# Changes to a minibinder against an Activator of Hsp90 ATPase homologue 1/2-like protein

The target is an Activator of Hsp90 ATPase homologue 1/2-like C-terminal domain-containing protein from Gammaproteobacteria.

Target sequence: MENIHHHIVIESTPEKLFQAITSSEGLSSWWTKAEATQEIGENLSFFFGPQCDHKMEMELISLEANRKVVWQCVEGPWAEMGHFSFVIKEADRGAALSFTHEGWPEMGAFFGHCNCKWGLFLGLSLKSYLETGKGVPHPNEQNI

Starting binder, 69 residues: MTEEEFLRVVEREARRVLREFIESGRDLPLFSLADAVYARVSSLGGFDADKQFSEAVKIVRRLLRELRQ

A model of the two together, with the target as the first chain:
Amino acid sequence: MENIHHHIVIESTPEKLFQAITSSEGLSSWWTKAEATQEIGENLSFFFGPQCDHKMEMELISLEANRKVVWQCVEGPWAEMGHFSFVIKEADRGAALSFTHEGWPEMGAFFGHCNCKWGLFLGLSLKSYLETGKGVPHPNEQNI
Amino acid sequence: MTEEEFLRVVEREARRVLREFIESGRDLPLFSLADAVYARVSSLGGFDADKQFSEAVKIVRRLLRELRQ
């Protein structure tokens, strides 16, 4: 089993980073249109495509205020993989995010594509959203 | 390309990939087959990667079920 992992430092606070990853407004500002929940066991919904017509669902597995969020894809292309984990720590110049998507059977073409897209969304879009107020969520992200 | 045309291409490539795995004596794991299909269709415009991969999984799963009956 293989993991996707990204580590970034963002000049913002752990609290703001947590809100960006856990709220509908936050997720919609850097990743894609989202309907989030704060209730363990309920699903977040994410919408992709030019007409927002491809839906994914993530079960909220764990929520630790300002420190950790864990999702499991229950509907969508990642339903056969493991957990998404967002771990937040204070850093000297802001907050550090460690992102992991575990349980990939192999590092194939889809793995490579998703690894690149997560780097783009986390390292550019999320970072810009938190540092400047503006991200580049789907469908406006750079094509790869 | 319409969704109907896209799905026909995914089906065609899935049948080719399955044949290639069988002819090469490879095991037939769902993920590896679907990923090979995804790699072949990933350049098609108008459909994002999650849709391309999800449809590849659906079609390969069906073809494997038919083969094993």

All structures and binding outcomes described here come from computational prediction, and none has been measured experimentally.

Trial 1. D50Y, in helix 3 of the binder, is predicted to be beneficial. Asp50 lies against target Met56 and Pro77. Tyr50 keeps these contacts and also reaches Phe48, Trp78 and Phe110. This largely nonpolar patch probably suits an aromatic ring better than a carboxylate, which is costly to remove from water. The variant becomes the working design.

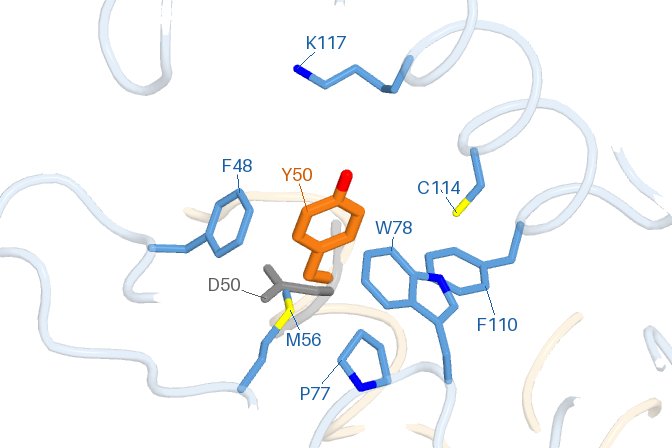
D50Y with the old side chain in gray, the new one in orange and target residues in blue, including Phe48, Met56, Pro77, Trp78 and Phe110. Throughout, dashed lines are the polar contacts of just the one model drawn; the text follows the consensus of the predictions, so the two can differ.

Trial 2. With Y50T, computed binding stays about level. Threonine gives up the tyrosine's contacts with target Phe48 and Phe110, but still touches Met56, Pro77 and Trp78 and adds a hydrogen bond to His54. That bond may offset the lost packing, or the earlier gain may owe much to removing the aspartate's charge. A large ring is evidently not the only option here. The working design keeps Tyr50.

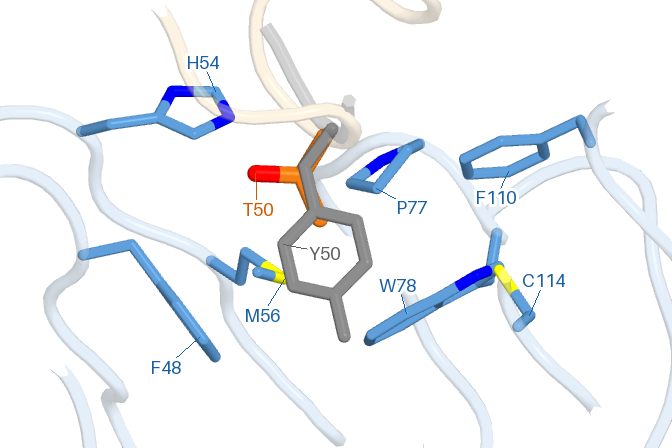
Y50T among target Phe48, His54, Met56, Pro77, Trp78 and Phe110.

Trial 3. Y38L, in binder helix 2, makes predicted affinity much lower. Tyr38 rests on Ala109 and Phe110 at the start of a target helix, whereas Leu38 holds no stable contact. The binder shifts, and its Asp35 loses the contact with target Gly108 and the hydrogen bond to the Ala109 backbone. New backbone hydrogen bonds from binder Leu30 and Phe31 to target Glu106 do not compensate. The tyrosine seems to help seat helix 2, and it is retained.

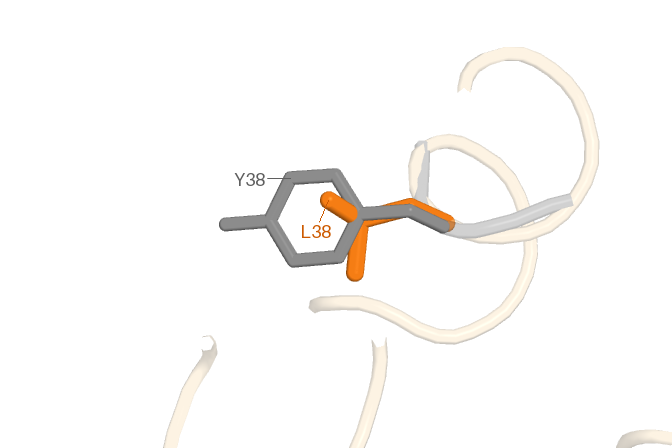
Y38L, with the old binder superimposed on the new pose and no target residue near enough to be drawn.

Trial 4. When D35M and Y38M are made together, computed binding goes down sharply. The binder can no longer be placed reliably on the target, so no contacts can be assigned to either methionine. The pair removes both the hydrogen bonds from Asp35 to the backbone of target Ala109 and Phe110 and the Tyr38 ring that lies on the same residues. Either loss could be responsible, and neither change is kept.

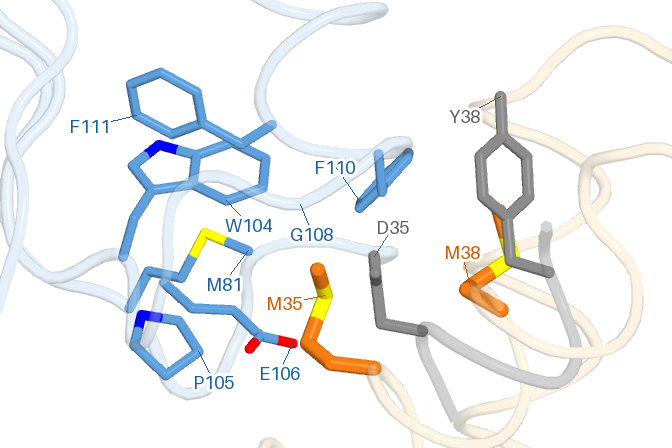
D35M and Y38M, drawn with target residues including Glu106, Gly108, Phe110 and Phe111.

Trial 5. A49E, in binder helix 3, is predicted to be neutral. Ala49 simply touches target His113, while Glu49 also hydrogen bonds to it and forms a salt bridge with Lys117. Such polar pairs often bring little net gain, because both partners give up interactions with water and the long side chains lose freedom. That may be the case here, and Ala49 stays.

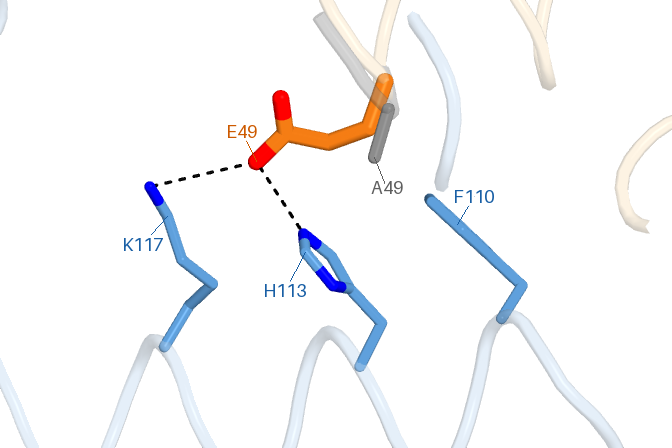
A49E beside target Phe110, His113 and Lys117.

Trial 6. The Y38E variant is predicted to bind far more weakly. Glutamate does not reproduce the ring's packing against target Ala109 and Phe110, and the binder again moves. Its Asp35 leaves target Gly108 and its Ala49 leaves His113, while its Glu3 gains a hydrogen bond to His54 but comes near the like-charged Asp53. As with leucine, the likely cause is loss of the broad aromatic surface at position 38. The change is discarded.

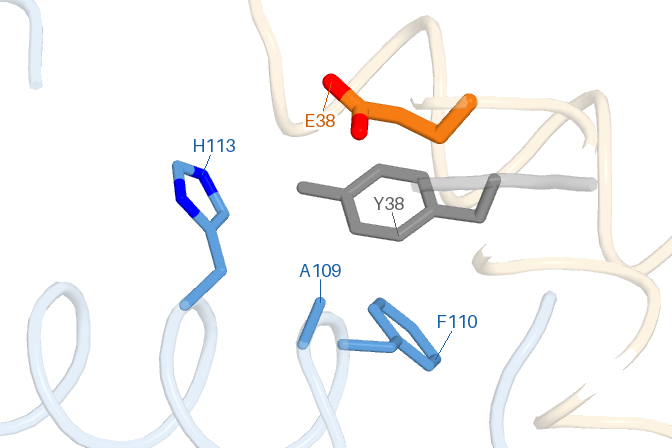
Y38E with target Ala109, Phe110 and His113.

Trial 7. D35N is predicted to be strongly deleterious. Asn35 still touches target Gly108 and hydrogen bonds to the backbone of Ala109 and Phe110, and it removes a like-charge pairing with Glu106, so the contacts alone do not explain the drop. One plausible reason is that the first turn of a helix presents free backbone NH groups and a partial positive charge, which a carboxylate caps better than a neutral amide. Asp35 remains in the working design.

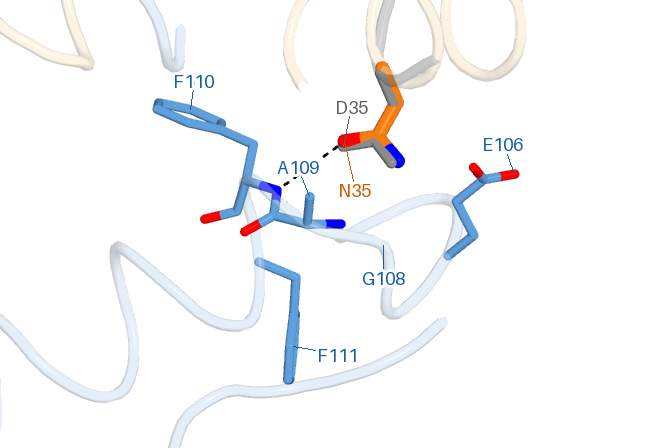
D35N next to target Glu106, Gly108, Ala109, Phe110 and Phe111.

Trial 8. Combining F31Y with Y38L gives a much lower predicted affinity. In binder helix 2, Tyr31 keeps the phenylalanine's packing on target Met81, Trp104, Pro105 and Glu106 and adds a hydrogen bond to the Glu106 backbone. Leu38 this time does touch Ala109 and Phe110. Since Y38L alone causes a large drop, it is the likelier culprit, and merely reaching these residues appears insufficient to replace the ring. Neither change is carried forward.

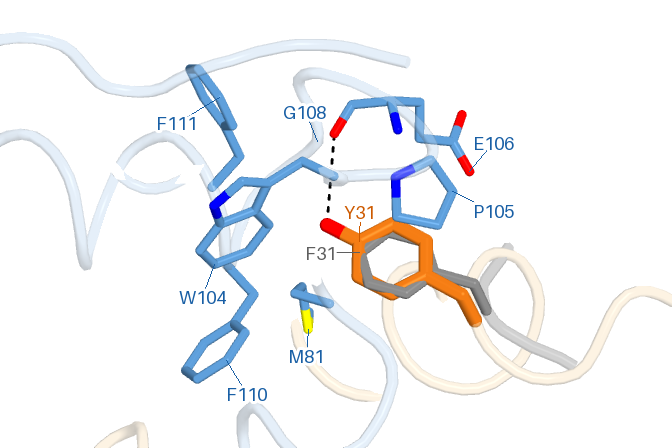
F31Y with target residues including Met81, Trp104, Pro105 and Glu106.

Trial 9. S32A together with F53Y leaves computed binding essentially unchanged. Ala32, in binder helix 2, loses the serine's hydrogen bond to target Glu106 and only grazes that residue. Tyr53, in helix 3, stays on target Phe110 and extends to Met81, while binder Phe31 trades its contacts with Met81, Trp104 and Glu106 for one with Glu80. The Ser32 bond appears dispensable in this setting, although the two changes could be offsetting each other. The working design is left as it is.

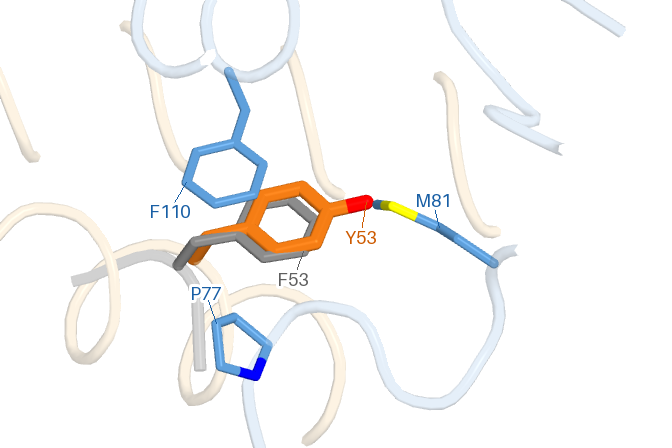
F53Y near target Pro77, Met81 and Phe110.

Trial 10. Computed binding goes down with F31W. Tryptophan touches the same target residues as phenylalanine, namely Met81, Trp104, Pro105 and Glu106, so no lost contact accounts for the result. The larger double ring may fit this site less comfortably while reaching nothing new. Phe31 is retained.

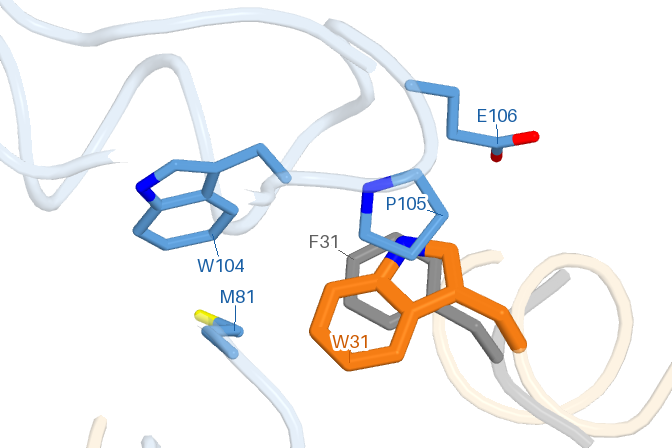
F31W against target Met81, Trp104, Pro105 and Glu106.

Trial 11. A binder carrying F31V and S32T is predicted to bind more weakly. Val31 touches target Glu80 and Pro105 but no longer reaches Met81, Trp104 or Glu106. Thr32 lies against Glu106 without the serine's hydrogen bond. The lost ring packing is a plausible cause, and both new residues are beta-branched, which tends to disfavor a helix. Their effects cannot be separated, and both changes are dropped.

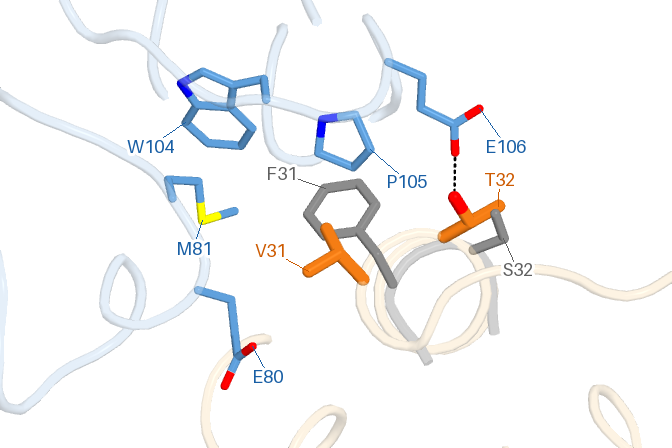
F31V and S32T with target Glu80, Met81, Trp104, Pro105 and Glu106.

Trial 12. Predicted affinity is about the same after S54R. Ser54, in binder helix 3, makes only glancing contact with target His54, Gly76 and Pro77. Arg54 lies along Glu75 and Gly76, forms a salt bridge with Glu75 and hydrogen bonds to the Lys55 backbone. As at position 49, an added charge pair brings no clear advantage, perhaps because water competes well for these groups. Ser54 stays.

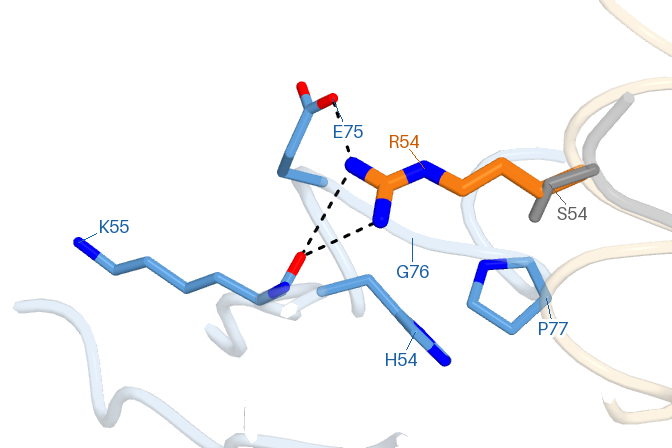
S54R beside target His54, Lys55, Glu75, Gly76 and Pro77.

Trial 13. With E55S and V57K, both in binder helix 3, computed binding goes up. Position 55 has no persistent target contact as either glutamate or serine. Val57 has none either, but the longer Lys57 hydrogen bonds to the backbone of Pro77 and Ala79 in a target loop. Backbone carbonyls are good partners for a lysine amino group, making these bonds the likelier source of the gain, though E55S could contribute indirectly. Both changes enter the working design.

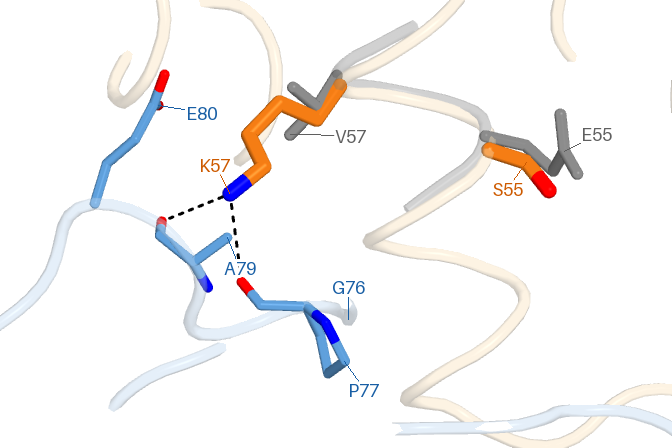
V57K and E55S, drawn with target Gly76, Pro77, Ala79 and Glu80.

Trial 14. The pair Y50S and F53Q is predicted to be highly deleterious. No reliable bound arrangement emerges for this variant. In the working design, Tyr50 covers the patch formed by target Phe48, Met56, Pro77, Trp78 and Phe110, and Phe53 lies alongside on Pro77 and Phe110. Replacing both rings with polar groups probably strips too much nonpolar surface from helix 3. Given that threonine is tolerated at position 50, the drop cannot be assigned to the loss of Tyr50 alone. Both rings are kept.

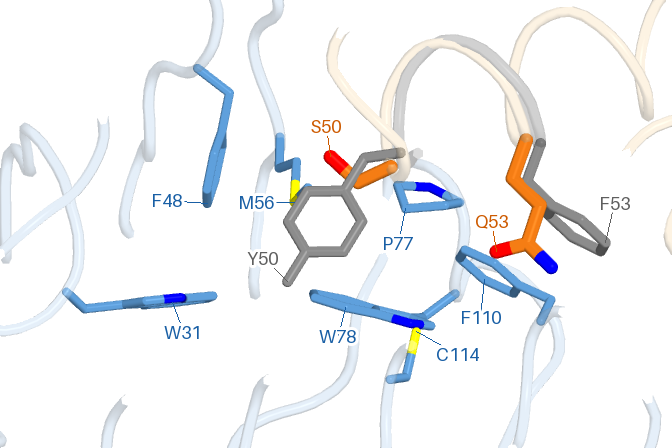
Y50S and F53Q, with the variant superimposed on the earlier design's pose, near target residues including Phe48, Met56, Pro77, Trp78 and Phe110.

Trial 15. F31Y with L67Y has no appreciable effect on predicted affinity. Tyr31 packs against target Met81, Trp104, Pro105 and Glu106 as phenylalanine does. Position 67, near the end of binder helix 3, makes no lasting target contact before or after. Position 31 thus seems to accept an added hydroxyl, which supports Y38L as the cause of the drop in trial 8. Neither change is adopted.

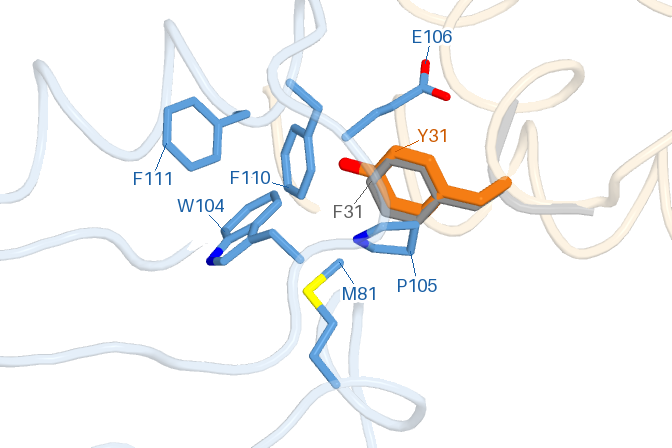
F31Y shown with target Met81, Trp104, Pro105, Glu106, Phe110 and Phe111.

Trial 16. Computed binding goes down steeply with D35Y. Tyr35 lies against target Glu106, Gly108 and Phe110, but the aspartate's hydrogen bonds to the backbone of Ala109 and Phe110 are gone. Together with the asparagine result, this suggests that the start of the target helix needs a compact, negatively charged partner, for which packing is no substitute. Asp35 is retained.

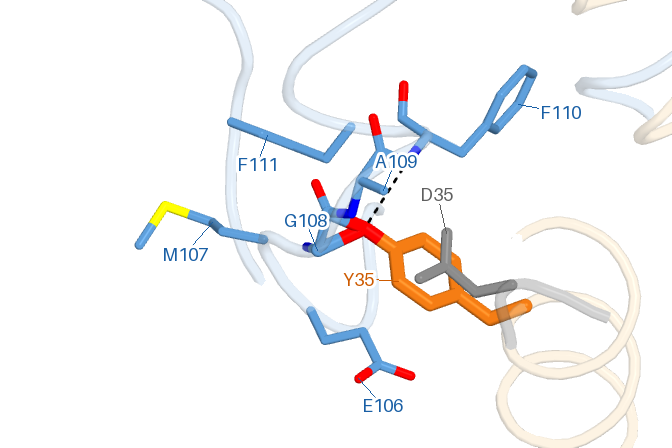
D35Y against the target segment from Glu106 to Phe111.

Trial 17. Predicted affinity is lower when Y38S is paired with K51L. Ser38 does not maintain the tyrosine's contact with target Ala109 and Phe110, while Leu51, in binder helix 3, touches target His54 as the lysine does. Elsewhere, binder Asp48 loses a hydrogen bond to His54, and binder Tyr50 loses contact with Met56. The result fits the other replacements of Tyr38, although the share due to K51L is unknown. Neither change is kept.

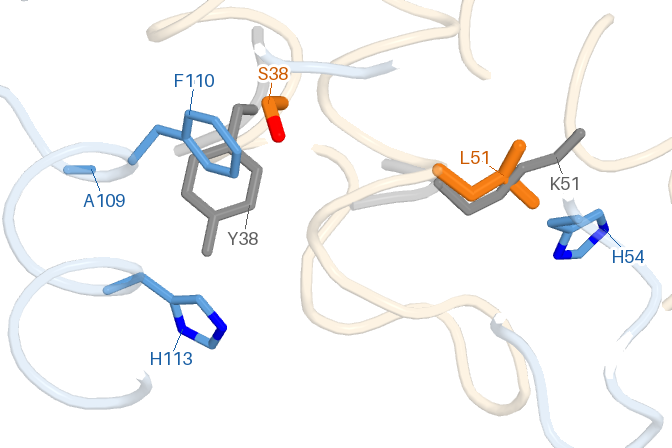
Y38S and K51L with target His54, Ala109, Phe110 and His113.

Trial 18. The K57A variant is predicted to bind more weakly. Alanine cannot make the lysine's hydrogen bonds to the backbone of target Pro77 and Ala79, and it finds no other stable contact. Because Ser55 is still present, this isolates a contribution from Lys57 and supports it as the main source of the gain in trial 13. The working design keeps the lysine.

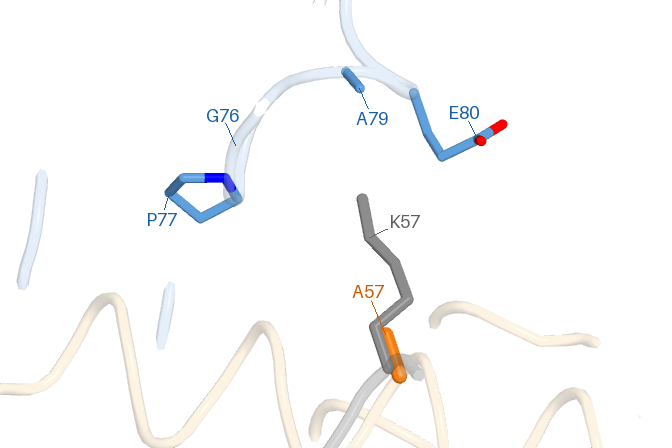
K57A near target Gly76, Pro77, Ala79 and Glu80.

The best design overall is the one from trial 13, which carries D50Y, E55S and V57K. Its interface is modelled with confidence, and its predicted affinity is much higher than that of the starting binder.

Final binder: MTEEEFLRVVEREARRVLREFIESGRDLPLFSLADAVYARVSSLGGFDAYKQFSSAKKIVRRLLRELRQ

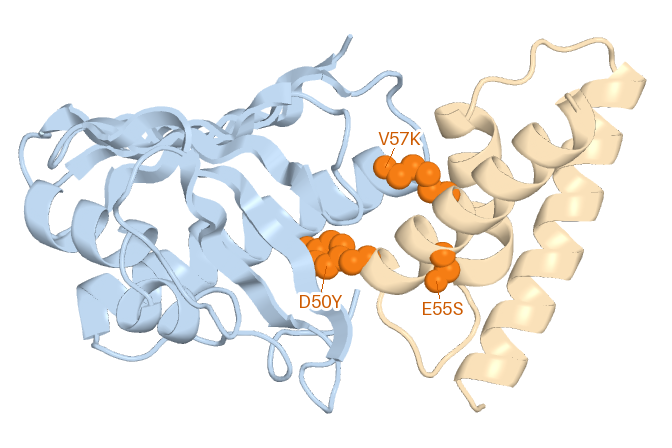
The whole final complex, with the target in pale blue, the binder in pale orange and the side chains that differ from the start as orange spheres.

The predictions favor a binder that grips the start of the target helix at Ala109 and Phe110 with two residues from helix 2. These are Asp35, which accepts backbone hydrogen bonds despite the nearby target Glu106, and Tyr38, which supplies aromatic packing. Every variant that replaces either has lower computed binding, even with a substitute as similar as asparagine at 35. At binder position 31, they favor a single aromatic ring, phenylalanine or tyrosine, against target Met81, Trp104 and Pro105. Tryptophan is disfavored there, as is valine when paired with Thr32.

On helix 3, the predictions favor tyrosine or threonine over aspartate at position 50, facing target Met56, Pro77 and Trp78, with an aromatic residue at 53 against Phe110. Replacing both rings with polar side chains is best avoided. Position 57 benefits from a lysine able to reach the backbone of target Pro77 and Ala79. Extra salt bridges from positions 49 and 54 bring no predicted gain, and the bridge from binder Arg61 to target Glu80 remains untested.